The target is cob(I)yrinic acid a,c-diamide adenosyltransferase from the Asgard group.

Target sequence: MPEPIYTKKGDKGETDLLSGERVKKLNPRVEVYGTIDELFSQLGVVKVFSSEFIEKHVLDIQKTLFFINAELATKKDENKTKTINSEEVKKLEEIIDNLQEKLPKLKSFVVPGGTKSAALIDLSRTICRRAERRLLKLNETADLNQAILKYINRLSDFLFVLARYVNQFEGDGDLMISRKGIYWKDSD

Starting binder sequence: QSDEERISQYKKILVQNKENGFTRFFTRDEKTGIWKERVNGEITKYTAAQVVEIMKREGAEIVQVKR

In silico complex, binder last:
């Protein structure tokens, strides 16, 4: 008999890590893994609506997220995949700085939206921030690679700047909100 | 078609230094043909000829355009 696509192994609120260890689905590590997987999938949607230049950056991020999740799903002494380090964080910071210098300075909050690509990038940013909160929770009880925490924190900054860049290049710039109301930030 | 005429069909270009990956973002005023670049809040204006010369000097190629 062919195996059903569903296995029923998760019906008792349990799931497997890459190590094969059975854990509760409410485990903080499982929560982080699932949220990063959601981010990974959402970035796939971003690429569908993005230029080739943007797509290359997003794919590099997805590669890094793959290694992050693989590391999170295994015990350190059993991890057989690449672990990330400060170089991944530095590369992201360099791109952020180069994009940010092209943008008008902010004096108020940016309203998410604009082009399809920018709106989806900004949704990815909020998922990334949720992943960070769950990583911080896990870090209270686990000995985490601190480069992971730094990378996810910096990634939310990158996605913010990237969405602004996309709106500047492909759209009408930033839509702003302050106590004085809603207004467009002039591209000049 | 000259390089100046070629870039002037676009309102915006992103150019990338092929050696180090650094990018520059230029926007053209359609009425005057003058290009602008913002760097850390400061706007510099260029003629189309100057933008072409920058690309040649820096070994940069167009990687995004907007008509």
């Amino acid at each position: 008999m062919p195996e059903p696509i569903y296995t029923k192994k998760g019906d008792k609120g349990e799931t497997d890590l890459l190590s094969g260890e059975r854990v509760k689905k409410l485990n903080p590590r499982v929560e982080v893994y699932g949220t990063i997987d959601e981010l990974f999938s959402q970035l796939g949607v971003v690429k569908v609506f993005s230029s080739e230049f943007i797509e290359k950056h997003v794919l590099d991020i997805q590669k890094t997220l793959f290694f992050i999740n693989a590391e999170l799903a295994t015990k350190k002494d059993e991890n057989k995949t690449k672990t990330i380090n400060s170089e991944e964080v530095k590369k992201l910071e360099e791109i952020i700085d180069n994009l940010q210098e092209k943008l008008p300075k902010l004096k108020s909050f940016v309203v998410p939206g604009g082009t399809k690509s920018a709106a989806l990038i900004d949704l990815s940013r909020t998922i990334c921030r949720r992943a960070e909160r769950r990583l911080l929770k896990l870090n209270e009880t686990a000995d985490l690679n601190q480069a992971i925490l730094k990378y996810i924190n910096r990634l939310s900054d990158f996605l913010f700047v990237l969405a602004r860049y996309v709106n500047q290049f492909e759209g009408d710039g930033d839509l702003m909100i302050s106590r004085k109301g809603i207004y467009w930030k002039d591209s000049d | 078609q000259s390089d100046e005429e070629r870039i002037s069909q676009y309102k915006k270009i992103l150019v990338q230094n092929k050696e180090n990956g650094f990018t520059r973002f230029f926007t053209r005023d359609e009425k005057t043909g003058i290009w602008k670049e913002r760097v850390n809040g400061e706007i510099t204006k260029y003629t189309a000829a100057q933008v072409v010369e920058i690309m040649k000097r820096e070994g940069a190629e167009i990687v995004q355009v907007k008509r």

All structures and outcomes here are computed rather than measured, with each effect judged by comparing predicted interfaces.

The first variant changes the binder's T to Y at position 23 and I to T at position 43. T23, on the second strand, packs against target F53 and hydrogen bonds with N98 and K102, while I43 only grazes target D188. The variant scores below the starting design, which remains the working design. Y23 reaches target H57, but the side-chain hydrogen bonds to N98 and K102 disappear, and binder L14, F22 and N40 lose some packing. These losses may outweigh the gain, though neither mutation can be blamed alone.

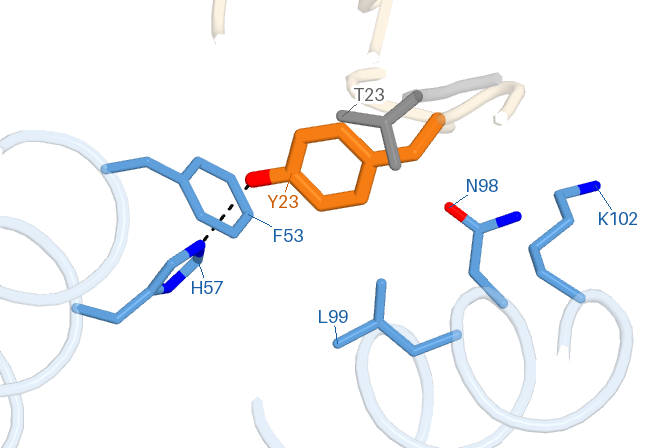
T to Y at position 23 is shown near target F53, H57, N98 and K102, with the old side chain gray, the new one orange and target residues blue. Dashes in these pictures mark polar contacts in a single prediction; the text goes by what most predictions agree on, which may be fewer bonds.

Next come L to Y at position 14, R to Q at 24 and I to Y at 43. Binder L14, on the first strand, lies against target F53, K102, Y165 and F169; R24 and I43 are marginal to the interface. This variant falls far behind in the prediction, with no reliable placement on the target. Tyrosine may be too bulky for the aromatic patch that leucine fills.

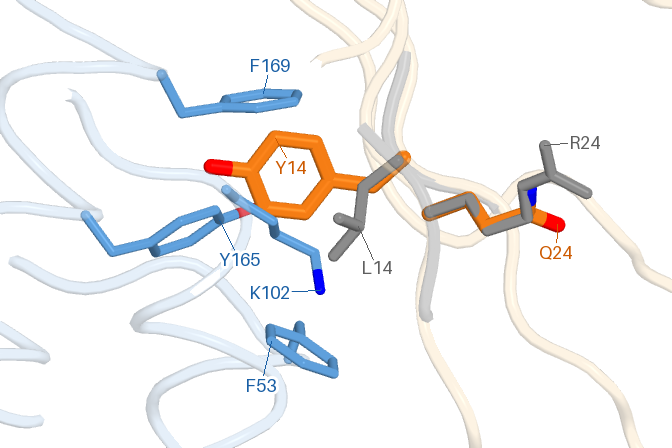
L to Y at 14 and R to Q at 24 are overlaid on the earlier pose beside target F53, K102, Y165 and F169.

L to Y at position 14 returns with N to E at 40 and K to V at 66. The binder's loop residue N40 shares a backbone hydrogen bond with target E101, and K66 bonds to the backbone of target E170. Again the variant scores far below the working design and has no dependable pose. The shared tyrosine is a suspect, but glutamate could also repel E101, and valine cannot replace lysine's side-chain bond.

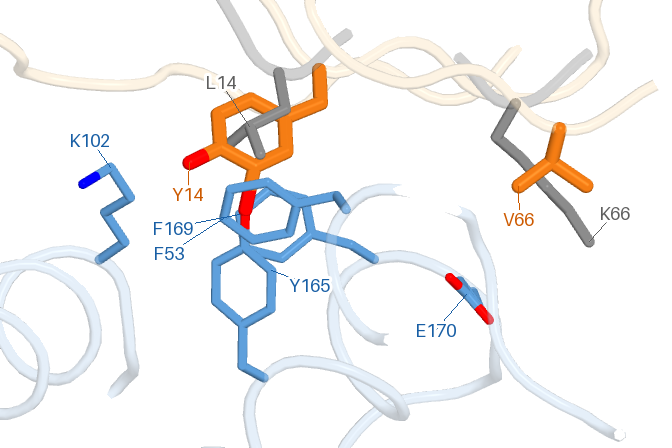
L to Y at 14 and K to V at 66 appear with target F53, Y165, F169 and E170.

Another variant combines K to L at position 12, F to N at 22 and R to I at 38. Binder K12 hydrogen bonds to the backbone of target Q168 and F169, F22 rests on target N98 and E101, and R38 lies across target K102, L103 and P104. The combination comes out far behind, and its binding mode is uncertain. Leucine has no side-chain hydrogen bond donor, and the other replacements offer less packing surface, so several contacts may weaken together.

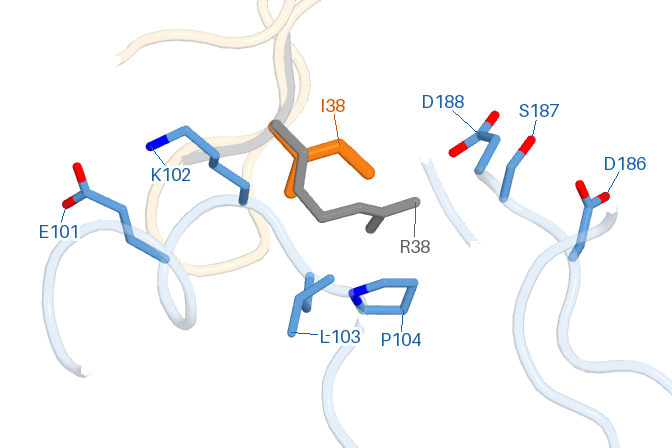
R to I at 38 is overlaid on the earlier pose near target K102, L103 and P104.

The following mutations are G to T at position 21, R to H at 38 and Q to Y at 64. Binder G21 brushes target N98, R38 covers the target's K102 to P104 stretch, and Q64, on the fifth strand, hydrogen bonds to target S51 and Y165. The result scores far below the working design, without a trustworthy pose. Added bulk at 21 or 64 could crowd the interface, but the cause is unresolved.

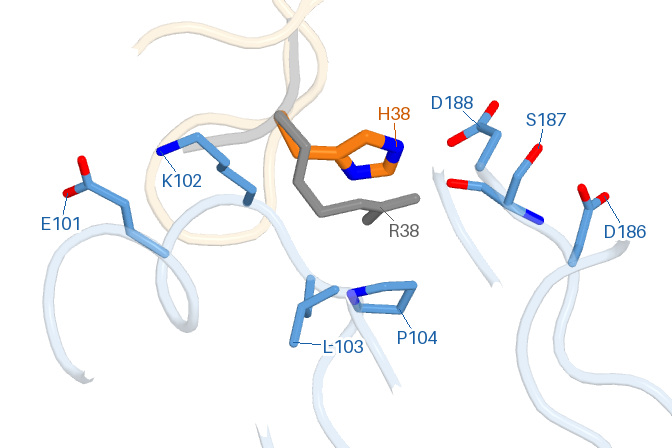
R to H at 38 is superimposed on the earlier pose beside target K102, L103 and P104.

F to Y at position 22 is now paired with T to Y at 23. The original binder residues both meet target N98, with F22 also against E101 and T23 against F53 and K102. This pair comes out ahead in the prediction and becomes the working design. Y22 adds hydrogen bonds to target E101 and K102, while Y23 bonds to H57 and retains the backbone bonds to N98 and K102. Hydroxyl-bearing rings plausibly suit this polar helical surface. Since Y23 also appeared in a losing variant, its value may depend on the accompanying mutation.

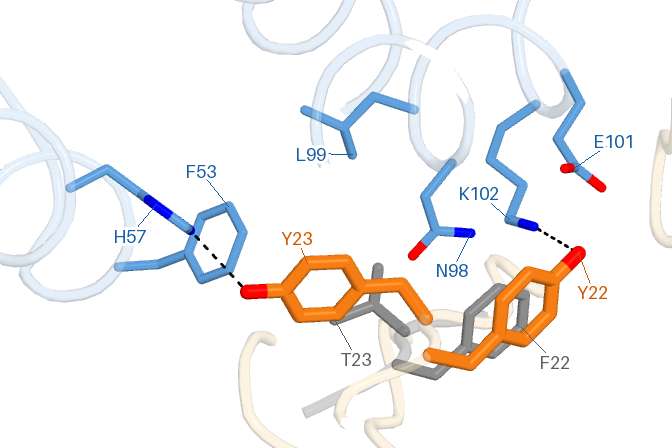
F to Y at 22 and T to Y at 23 are shown with target F53, H57, N98, E101 and K102.

The next variant takes Y to I at position 22 and N to A at 40, both binder residues that contact target E101. It scores below the working design. I22 makes only glancing contact with target N98 and loses the tyrosine's hydrogen bonds; A40 keeps its backbone bond but no longer packs on E101. The thinner contact probably explains the decline, despite new packing between binder Y23 and target L99.

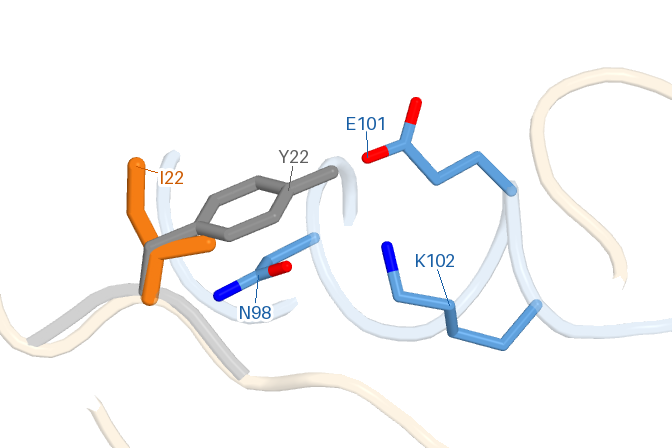
Y to I at 22 is drawn beside target N98, E101 and K102.

F to M at position 25 is tried with Q to H at 64. Binder F25 packs against target K102, Y165, Q168 and F169, while Q64 now hydrogen bonds to target S51, Y165 and E170. The variant scores above the working design and replaces it. H64 preserves those bonds and adds packing against E170, whereas M25 touches only K102 and F169, and binder Y22 loses its bond to K102. Histidine's compact polar ring may fit this mixed surface well, although methionine's flexibility could also contribute.

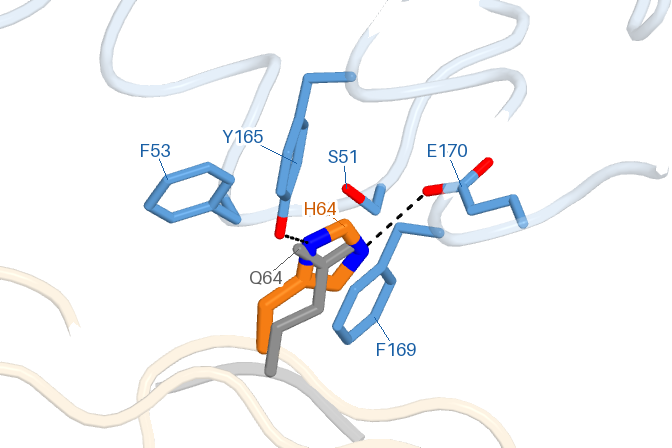
Q to H at 64 appears among target S51, F53, Y165, F169 and E170.

Then come S to T at position 2 and V to T at 65. Binder S2 makes no lasting target contact, and V65 only skims target F169. The prediction is essentially unchanged, so neither mutation is kept. Both threonines remain peripheral, and a new salt bridge between binder R38 and target D188 brings no evident advantage.

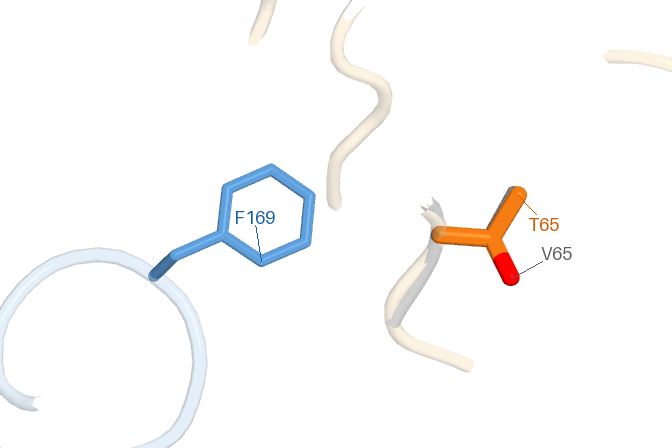
V to T at 65 is shown next to target F169.

V to A at position 39 accompanies V to Y at 65. These binder valines lightly touch target E101 and F169, respectively. The variant comes out behind. Its contacts are much the same and do not explain the result, though alanine is generally less suited to a strand than valine.

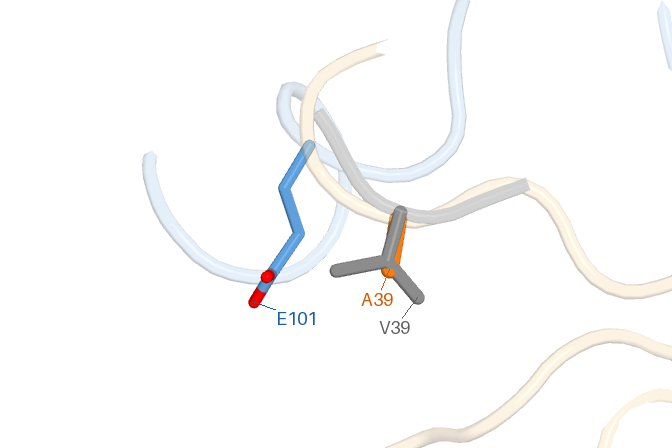
V to A at 39 is shown next to target E101.

R to F at position 38 is combined with V to T at 65, the binder position at the edge of target F169. Binder R38 packs on target K102, L103 and P104 and bonds to the backbone of D188. This variant scores about level with the working design and is not adopted. F38 keeps the packing without the hydrogen bond, suggesting that this bond is dispensable.

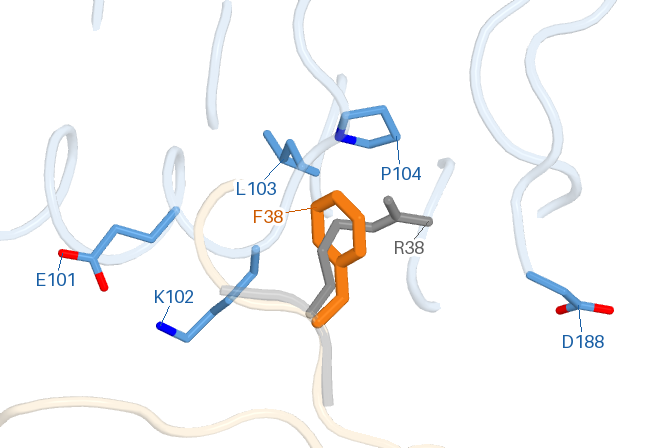
R to F at 38 is drawn with target K102, L103, P104 and D188.

R to F at position 38 is next paired with E to P at 30, in a binder loop with no steady target contact. Here the variant scores below the working design. F38 packs as before, and P30 stays off the interface. Because F38 was tolerated previously, proline may be straining the loop, but the contacts give no explanation.

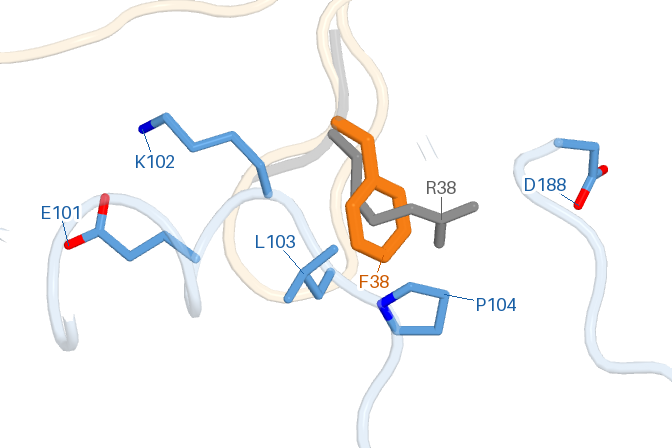
R to F at 38 appears against target K102, L103 and P104, with E101 and D188 also drawn.

V to T at position 15 now joins R to F at 38 and V to T at 65. Binder V15 sits on the first strand without a persistent target contact. The trio comes out ahead, and all three mutations enter the working design. F38 and T65 make the same contacts as before, but binder G21 gains a backbone hydrogen bond to target N98, and Y22 regains its bond to K102. The other two mutations were neutral as a pair, so T15 appears to make the difference in this background. It does not engage the target itself and may act by adjusting the sheet.

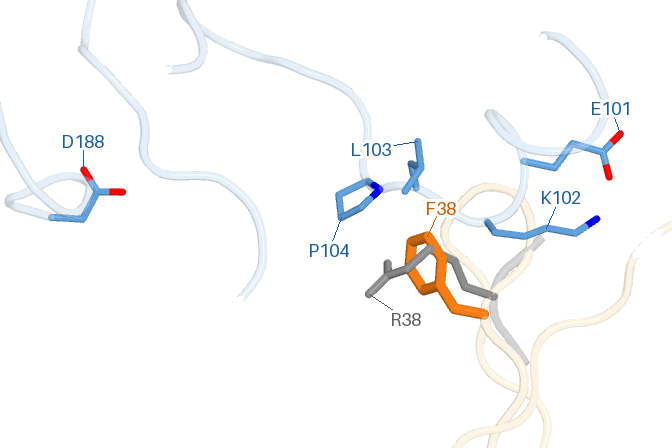
R to F at 38 is shown alongside target E101, K102, L103 and P104.

A further variant has K to E at position 12 and M to L at 25. Binder K12 bonds to the backbone of target Q168, and both residues pack on target F169. It lands far behind in the prediction, with no convincing pose. Glutamate cannot donate lysine's hydrogen bond and may be repelled by nearby target E170; branched leucine may also fit poorly.

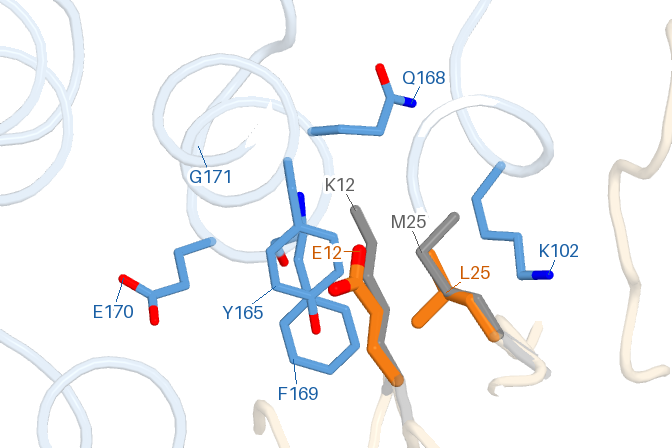
K to E at 12 and M to L at 25 are overlaid on the earlier pose near target K102, Q168, F169 and E170.

K to I at position 12 is tested with H to I at 64. These binder residues both touch target F169, with K12 bonding to Q168 and H64 to S51, Y165 and E170. The variant scores far below the working design and cannot be placed reliably. Isoleucine offers packing but no side-chain hydrogen bonds, which probably leaves these polar partners unsatisfied.

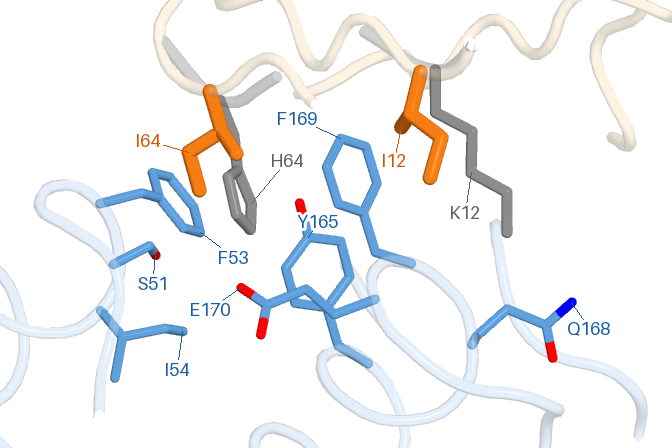
K to I at 12 and H to I at 64 are superimposed on the earlier pose near target S51, Y165, Q168, F169 and E170.

Y to K at position 22 comes with Y to T at 23. Together these binder tyrosines pack against target F53, N98, L99 and E101 and hydrogen bond to H57, N98, E101 and K102. The variant comes out far behind, its pose undetermined. Threonine was compatible with the starting interface, so suspicion falls on lysine beside target K102, or on losing both rings at once.

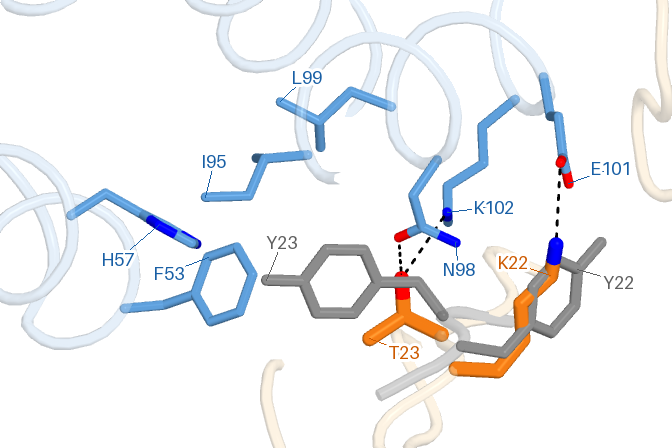
Y to K at 22 and Y to T at 23 are overlaid on the earlier pose beside target F53, H57, N98, E101 and K102.

The best design overall therefore carries T15, Y22, Y23, M25, F38, H64 and T65. It scores far above the start, and its interface is predicted with confidence.

Final binder sequence: QSDEERISQYKKILTQNKENGYYRMFTRDEKTGIWKEFVNGEITKYTAAQVVEIMKREGAEIVHTKR

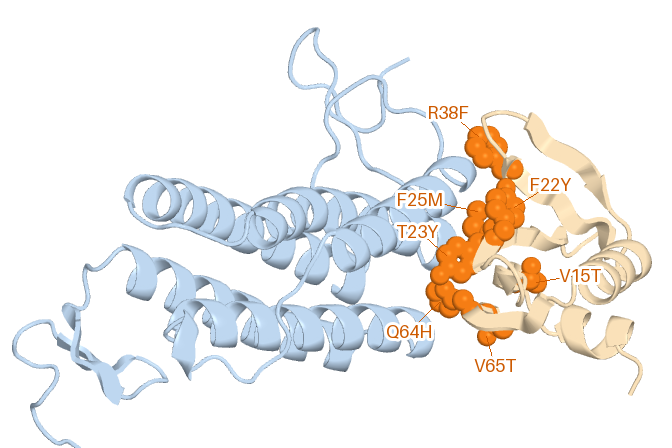
The final complex shows the target in pale blue, the binder in pale orange and the side chains changed from the start as orange spheres.

Against this target, the predictions favor a binder sheet that pairs nonpolar packing with well-placed hydrogen bonds. Binder L14 and M25 supply moderately sized nonpolar side chains to the patch formed by target F53, Y165 and F169. Around it, binder K12 and K66 donate hydrogen bonds to the target backbone, and a compact polar residue at 64, preferably histidine alongside M25, meets target S51, Y165 and E170. Tyrosines at binder positions 22 and 23 suit target H57 and the helix from N98 to K102, supported by backbone bonds from binder G21 and N40. Position 38 accepts arginine or phenylalanine across target K102 to P104, and threonine at 15 seems to help indirectly.

The predictions disfavor variants that replace the binder's K12, put tyrosine at 14, remove the ring at 22, or place tyrosine or isoleucine at 64. Each of these was tested alongside other mutations, so the individual warnings remain inferences.